Redesigning an antibody against a fungal LYR protein

The target is a Complex 1 LYR protein domain-containing protein from Agaricomycetes.

Target sequence (residues cited without a prefix): MSGRHSGLQREVLSLYRRALRMVNSKPEPARPKFLLYVRHAFRTQATAVSPRNISAIEHILRRGRRQLEMYEDSKVRDCWVSKEMLQWGVHNPGRRNKHQPPAEIPS

Starting antibody Fv (H: marks the heavy chain and L: the light, each numbered sequentially): VH: EVQLVESGGGLVQPGGSLRLSCAASGFTYSSVEIHWVRQAPGKGLEWVARIFLITGIKRYADSVKGRFTISADTSKNTAYLQMNSLRAEDTAVYYCSRYILPLFSPIVVWGQGTLVTVSS VL: DIQMTQSPSSLSASVGDRVTITCRASQDINYDLAWYQQKPGKAPKLLIYSAYILYSGVPSRFSGSRSGTDFTLTISSLQPEDFATYYCQQDYGPQWTFGQGTKVEIK

In silico complex, binder last:
């Protein structure tokens, strides 16, 4: 098995889990915006970069770690989301958004 | 829906001073970086200054170092460029740009620009 | 200071043409390069960041690539709205630098 690909996949997942912990450290009213940021960042990176482009993945991980460190600072208490990011969220719902409220089974 | 509005431009004599402002509307959050970029009439883009808001670190282009000062008042969502000892070559449209750097994918907002003319 | 040398300074092309603009850095800047589009009287608009990643809302006909210190912006099928001046910009160093610009005119 390729240890380099496996190691990069573990680094991506580790960074994602760390980003979710950052979201949970924020004031509760701001968490939905931070979560949208995180989901948008990881999903758009997955579609923008070939999984076989090791150098680009390594660059993105290094850049992502530095950016996450800035957001982990307790002075950063809120964020802004663009209209485009909001639209992306509508078209790319997370698990909370994939299931509609329980609906009556048609009778 | 987030907008940046530059102001404070105008006509000034060489050796004079101006203070540019860049006000953000429609949100409250910490920007990571604020930049000033200028463009002389008919010319290309020239980066002028940056401030890293979390650390307060400032950087300047060599052409303005010692004469210009970038600052920010986060309570007012406003950045400033204090321009002293102005010269004819400082004549330009000055743009303010804010960088919000979420993971991997920057969000970049630019203002409309404000014109500074340095002329006798 | 990191110098960014952009070529050509101008070009003319027809709607539907493939257009290529190049930018050379005076030193290694990794993938820390952005491409901007600017129309007369307007603020610059970010197209590409990290050398090859499309900014949100930018049409997929735009793409970026890197070979060492040489960077390329490609418009795969030129559209009338692509008439503009294009700038590369490095964000590797503490001081940003822009290339001198490439004016794209539609024949």
């Amino acid at each position: 098995m390729s240890g380099r690909h496996s190691g990069l996949q573990r680094e991506v997942l580790s960074l994602y889990r760390r980003a979710l912990r950052m979201v949970n450290s924020k004031p509760e009213p701001a968490r939905p915006k931070f979560l949208l940021y995180v989901r948008h960042a990881f999903r758009t990176q997955a579609t923008a970069v070939s999984p076989r482009n090791i150098s680009a993945i390594e660059h993105i991980l290094r850049r992502g770690r530095r950016q996450l460190e800035m957001y982990e600072d307790s002075k950063v208490r809120d964020c802004w989301v663009s209209k485009e990011m909001l639209q992306w969220g509508v078209h790319n719902p997370g698990r909370r958004n994939k299931h509609q409220p329980p609906a009556e089974i048609p009778s | 829906e987030v907008q940046l509005v530059e102001s404070g431009g105008g006509l000034v004599q060489p050796g004079g001073s101006l203070r540019l402002s860049c006000a953000a509307s429609g949100f409250t959050y910490s920007s990571v970086e604020i930049h000033w970029v200028r463009q002389a009439p008919g010319k290309g883009l020239e980066w002028v200054a940056r401030i890293f808001l979390i650390t307060g670190i400032k950087r300047y282009a060599d052409s303005v170092k010692g004469r210009f000062t970038i600052s920010a008042d986060t309570s007012k969502n406003t950045a400033y460029l204090q321009m002293n000892s102005l010269r004819a070559e400082d004549t330009a449209v000055y743009y303010c740009s804010r960088y919000i750097l979420p993971l991997f994918s920057p969000i970049v907002v630019w203002g409309q620009g404000t014109l500074v003319t340095v002329s006798s | 200071d990191i110098q960014m040398t952009q070529s050509p300074s101008s070009l003319s092309a027809s709607v539907g043409d493939r257009v290529t603009i190049t930018c050379r850095a005076s030193q290694d800047i990794n993938y820390d390069l952005a491409w901007y589009q600017q129309k007369p009287g307007k603020a610059p608009k970010l197209l590409i960041y990290s050398a090859y990643i499309l900014y949100s809302g930018v049409p997929s006909r735009f793409s970026g690539s890197r070979s060492g210190t040489d960077f390329t912006l490609t418009i795969s099928s030129l559209q009338p709205e692509d008439f503009a001046t294009y700038y590369c910009q490095q964000d590797y160093g503490p001081q940003w630098t822009f290339g001198q610009g490439t004016k794209v005119e539609i024949k």

All structures and binding outcomes here are computed by a model, not measured.

What does L:I53K do in CDR-L2?

Result: Predicted affinity falls. L:Ile53 rests against Ile60, a hydrophobic pairing that a charged lysine probably serves less well. The mutant cannot be placed reliably, so its own contacts are unknown.

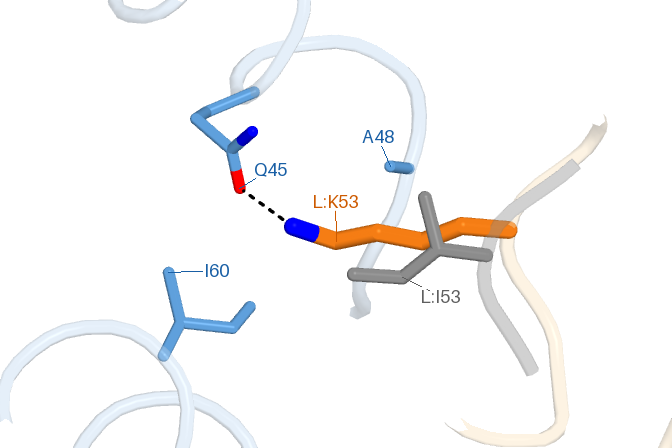
L:I53K near Gln45, Ala48 and Ile60, with the old side chain gray, the new one orange and target residues blue. Each close-up shows one of several predicted models, with close polar atoms joined by dashes; a bond that most other predictions lack is treated as absent in the text.

How does H:S30I/H:L101E/H:I107R/L:Y52L fare across CDRs H1, H3 and L2?

Result: The calculation disfavors it and finds no convincing pose. In the parent sequence, H:Leu101 meets Gln67 and Met70, while H:Ile107 meets Tyr37, Trp80 and Met85. Charges may suit these largely nonpolar surroundings poorly, but no single change can be blamed.

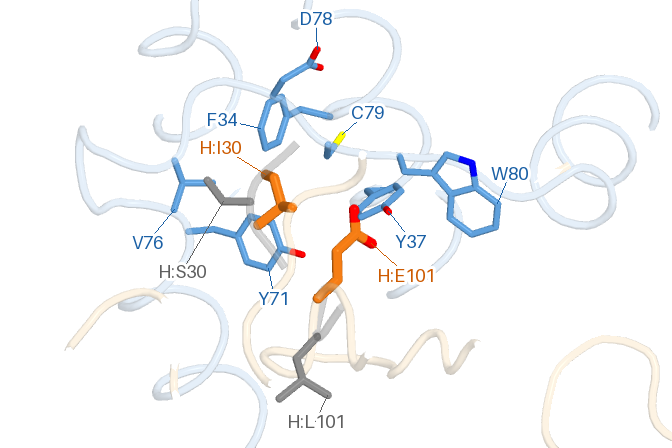
H:L101E and H:S30I overlaid on the parent pose, near Tyr37, Tyr71, Asp78 and Trp80.

What happens with H:F27M in CDR-H1?

Result: This mutant is predicted to bind worse. H:Phe27 lies against Trp80, and flexible methionine may be a poor substitute for that ring contact. Where it would settle is uncertain.

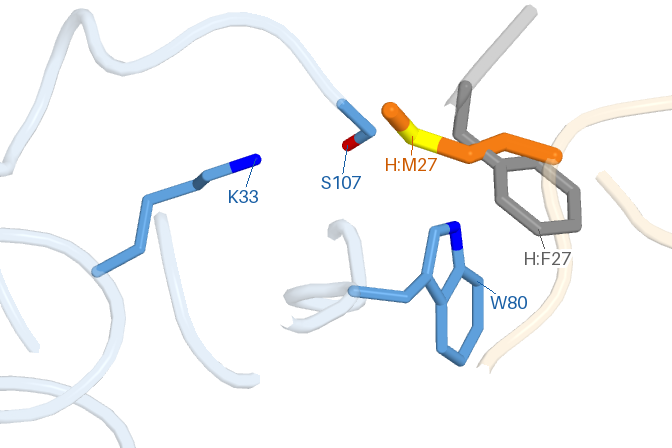
H:F27M with the target's Lys33, Trp80 and Ser107.

How does CDR-H3 respond to H:I100P?

Result: It is a predicted loss, with no dependable structure. H:Ile100 also contacts Trp80. Proline could shorten that reach or bend the loop, and the starting design remains the parent sequence.

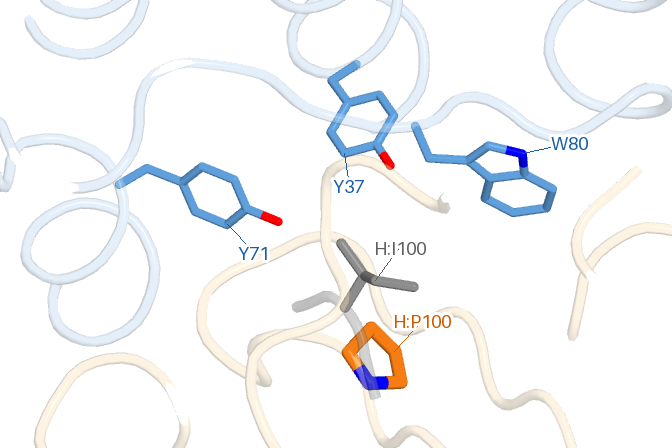
H:I100P overlaid on the parent pose, with Tyr37, Tyr71 and Trp80.

What about H:I57T/H:P102L/L:N30D/L:Y52L, in CDRs H2, H3, L1 and L2?

Result: Predicted affinity rises, and this becomes the parent sequence. Where L:Asn30 only grazes His59 and Arg62, the negative L:Asp30 forms a salt bridge with Arg62. H:Leu102 keeps proline's contact with Tyr37 and adds Met85. H:Thr57, like the isoleucine before it, has no lasting contact, while L:Leu52 loosens tyrosine's hold on Val49 and Ala56.

Elsewhere, H:Phe52 gains Met70 and L:Tyr31 hydrogen-bonds to Ser55, but H:Ile107 leaves Met85 and H:Phe104 loses a backbone hydrogen bond to Gln67. The salt bridge plausibly helps, though its effect is not isolated.

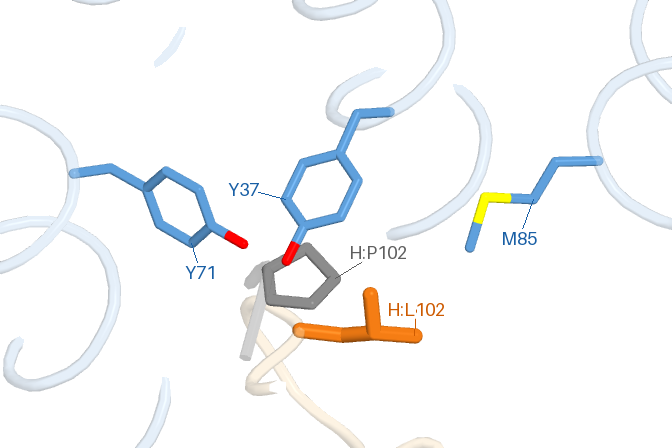
H:P102L with Tyr37, Tyr71 and Met85.

Does H:L101Q in CDR-H3 make a difference?

Result: It is predicted to be tolerated, with about the same affinity, and is not kept. Glutamine gives up leucine's packing against Met70, retains the backbone hydrogen bond to Tyr71 and adds one to Tyr37. The H:Phe104 backbone also bonds to Gln45. These gains may offset the lost packing.

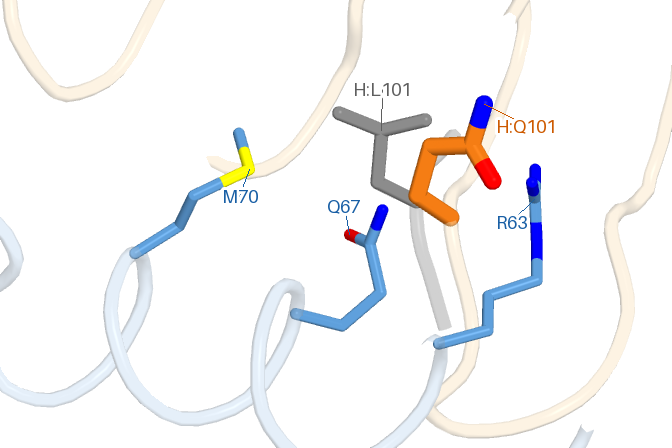
H:L101Q with Arg63, Gln67 and Met70.

What does an added hydroxyl, H:F104Y, do in the same loop?

Result: The change is predicted to be damaging. H:Phe104 sits among Leu15, Ala41, Phe42, Gln45, Ile60 and Gly64, a mostly nonpolar pocket between helices. Tyrosine's placement is unresolved, but its hydroxyl may lack room or a bonding partner there.

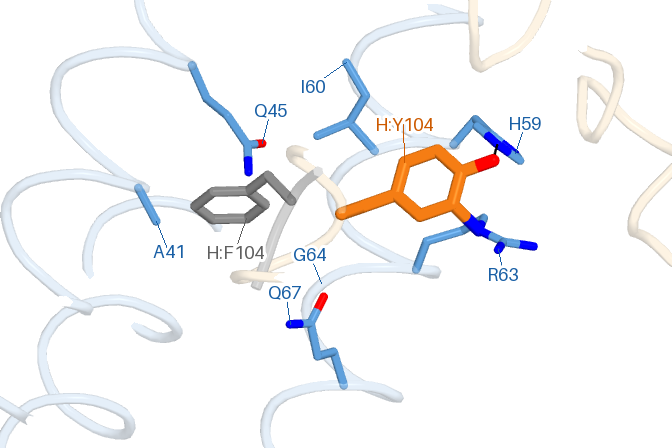
H:F104Y with Ala41, Gln45, Ile60, Gly64 and Gln67.

How does an acid fare in CDR-L2, with L:I53D?

Result: Predicted affinity falls sharply, and no trustworthy pose emerges. L:Ile53 now touches Val49 and Ile60. Since both lysine and aspartate are disfavored, the likely problem is losing a hydrophobic side chain, whichever charge replaces it.

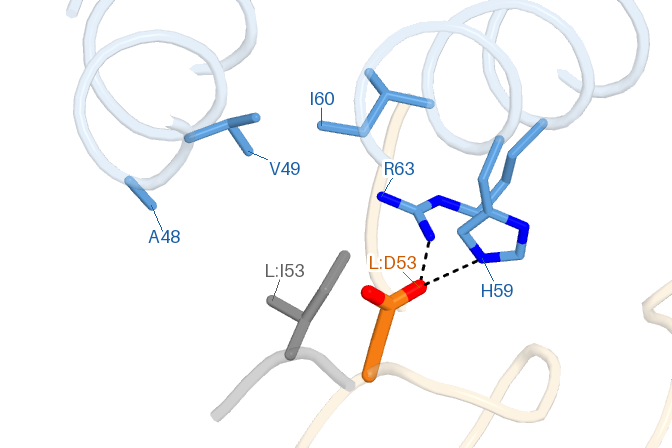
L:I53D with Ala48, Val49, Ile60 and Arg63.

What follows from H:L102I/H:F104G/H:S105A/L:Y49F, in CDR-H3 and the light framework?

Result: A large predicted loss follows, leaving the binding geometry unclear. Glycine removes the pocket-filling ring of H:Phe104, the likeliest cause, though reshaping H:Leu102 could also disturb contacts with Tyr37 and Met85. H:Ser105 and L:Tyr49 have little contact to lose.

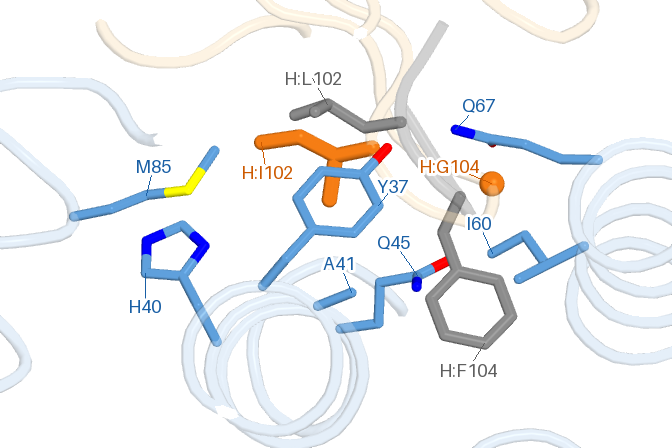
H:F104G and H:L102I with Tyr37, Ala41, Gln45, Ile60 and Met85.

And H:S31H/H:Y99F/H:L101D/L:D30I, in CDRs H1, H3 and L1?

Result: The calculation strongly disfavors it. The changes replace H:Ser31, which hydrogen-bonds to Tyr71, put a charge where H:Leu101 meets Met70, and remove the acid paired with Arg62. H:Tyr99 only brushes Arg63. Several costs may add up, but there is no reliable structure to check.

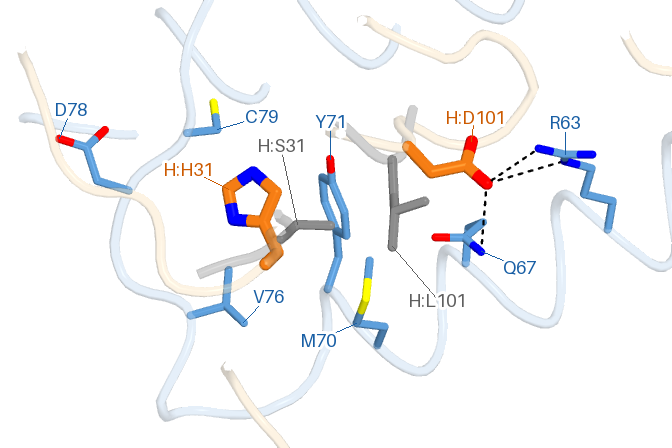
H:L101D and H:S31H with Gln67, Met70, Tyr71 and Val76.

What does proline do in CDR-H1, as H:S31P?

Result: The mutant is predicted to bind better and is carried forward. Serine's hydrogen bond to Tyr71 goes, but proline nestles against both Tyr71 and Val76. Nearby, H:Tyr29 reaches Asp78, H:Ser30 bonds to the Trp80 backbone and H:Ile54 meets Lys75. The rigid ring may hold CDR-H1 in a shape that fits this target loop.

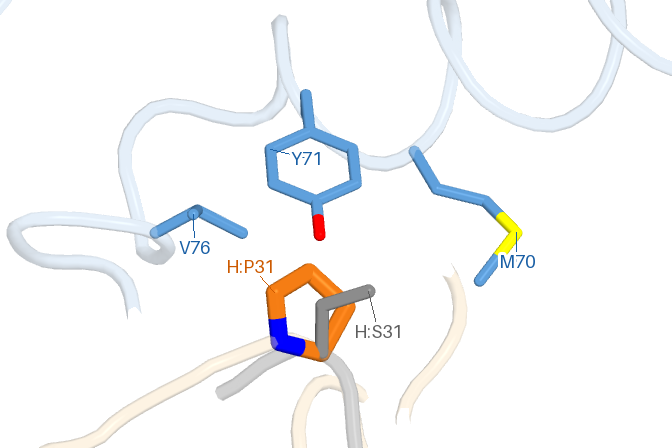
H:S31P with Met70, Tyr71 and Val76.

How does H:F52L/H:L103K/L:D30Y/L:I53L fare in CDRs H2, H3, L1 and L2?

Result: It is predicted to bind far worse. H:Leu103 is tucked among Tyr37, Ala41, Phe42, Gln67 and Leu68, whereas lysine lies against Gln67 and the like-charged Arg63. L:Tyr30 still touches His59 but loses the hydrogen bond to it and the Arg62 salt bridge. Both new leucines preserve their positions' contacts, so the charge changes are the likelier culprits.

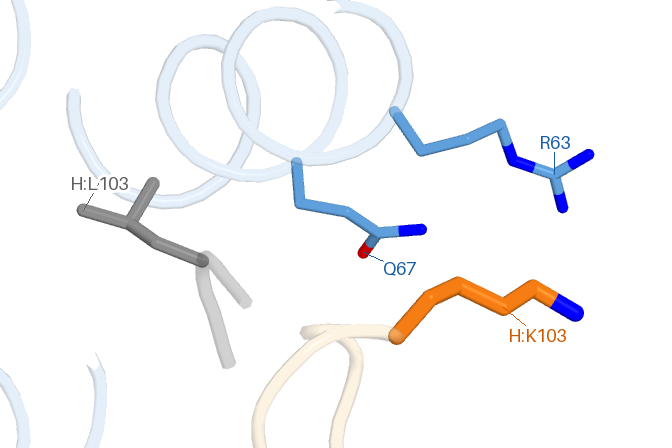
H:L103K with Arg63 and Gln67, the parent antibody overlaid on the mutant's pose.

What comes of trimming CDR-L2 with L:S50G?

Result: Predicted affinity drops. L:Ser50 only skims His59 and Arg63, and glycine skims just His59, which explains little. The effect may be indirect, since L:Asp30 loses its contacts with His59 and L:Tyr31 its hydrogen bond to Ser55.

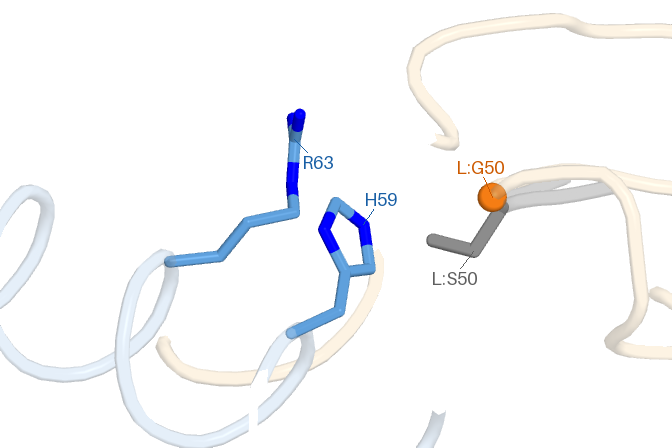
L:S50G with His59 and Arg63.

What about L:Y31R in CDR-L1?

Result: The predicted loss is large. L:Tyr31 lies along Ser55, Ala56 and His59 and hydrogen-bonds to Ser55. Arginine cannot be positioned with confidence, but it removes the ring and may be repelled by Arg62 and Arg63 on the same helix.

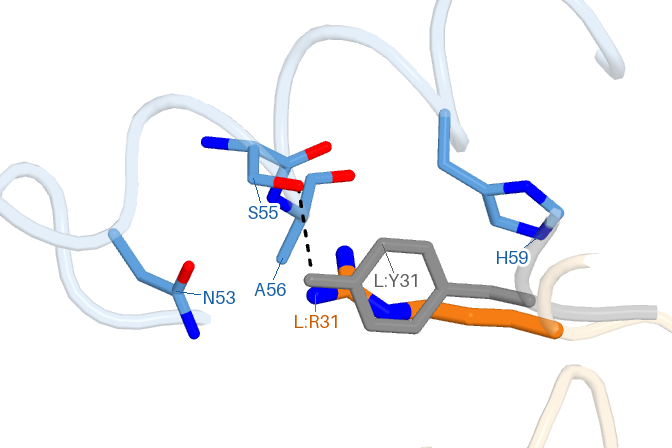
L:Y31R with Asn53, Ser55, Ala56 and His59.

How does H:L103A/H:F104H/H:P106A/L:I53L play out in CDRs H3 and L2?

Result: It is predicted to be severely damaging, with no settled pose. Shrinking H:Leu103 and making H:Phe104 more polar probably weakens their shared grip around Ala41 and Phe42. H:Pro106 hardly meets the target, although it may shape the loop.

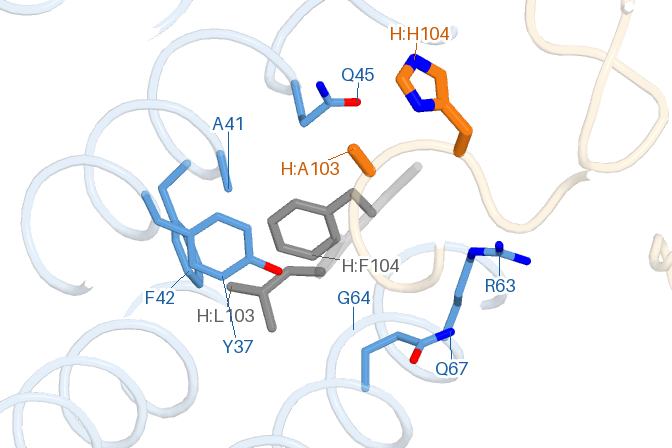
H:L103A and H:F104H overlaid on the parent pose, near Tyr37, Ala41, Phe42 and Gln45.

What is the effect of H:F27I in CDR-H1?

Result: Predicted affinity is essentially unchanged, and phenylalanine stays. In this parent sequence H:Phe27 only grazes Trp80, as does isoleucine. The ring may matter less now than when methionine replaced it.

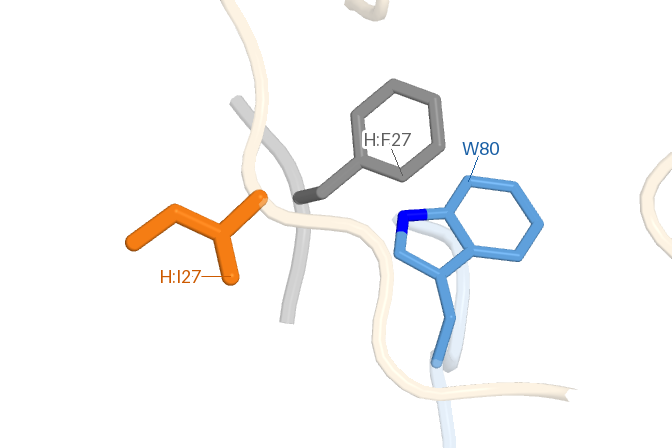
H:F27I with Trp80.

What does H:S30I do by itself in CDR-H1?

Result: The calculation favors it, and it is kept. Serine's hydrogen bond to the Trp80 backbone gives way to packing against Asp78 and Cys79. H:Tyr29 shifts its packing from Asp78 to Arg77 and forms backbone-to-backbone hydrogen bonds with both, which may secure the loops together. This change also appeared in a disfavored combination, so a group's outcome need not apply to each member.

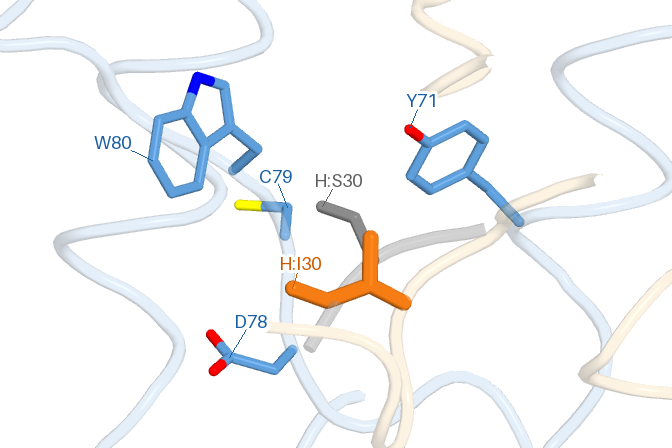
H:S30I with Tyr71, Asp78, Cys79 and Trp80.

The best design carries H:S30I/H:S31P/H:I57T/H:P102L/L:N30D/L:Y52L. It is predicted to bind far better than the start, with moderate confidence in the modelled interface.

Final sequence: VH: EVQLVESGGGLVQPGGSLRLSCAASGFTYIPVEIHWVRQAPGKGLEWVARIFLITGTKRYADSVKGRFTISADTSKNTAYLQMNSLRAEDTAVYYCSRYILLLFSPIVVWGQGTLVTVSS VL: DIQMTQSPSSLSASVGDRVTITCRASQDIDYDLAWYQQKPGKAPKLLIYSALILYSGVPSRFSGSRSGTDFTLTISSLQPEDFATYYCQQDYGPQWTFGQGTKVEIK

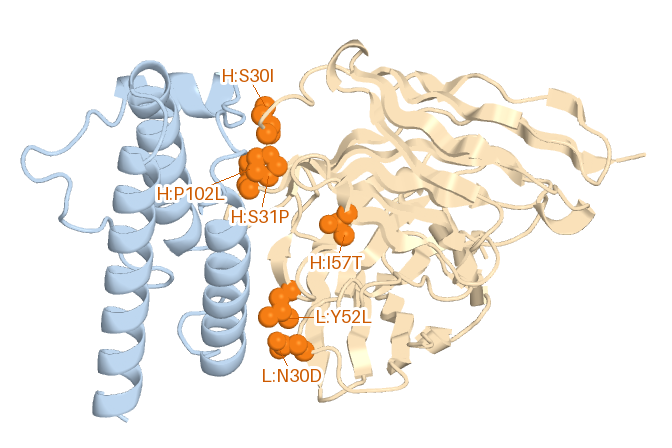
The final complex, with the target pale blue, the antibody pale orange and changed side chains as orange spheres.

The predictions favor a hydrophobic CDR-H3 against the target's helices, with H:Leu103 and H:Phe104 at its center and H:Ile100 and H:Ile107 against Trp80. In CDR-H1, they prefer H:Ile30 and H:Pro31 to serines, with H:Tyr29 pairing its backbone with the target loop. On the light chain, they favor nonpolar L:Ile53, aromatic L:Tyr31 and acids facing arginines: L:Asp30 at Arg62, and L:Asp32 and L:Asp91, never varied, at Arg63.

The same predictions argue against charging L:Ile53, adding positive charge near Arg62 and Arg63, or replacing H:Phe104, even with tyrosine. Changes to backbone flexibility depend on the site: proline is favored in place of H:Ser31 but not H:Ile100, and glycine is disfavored in place of L:Ser50.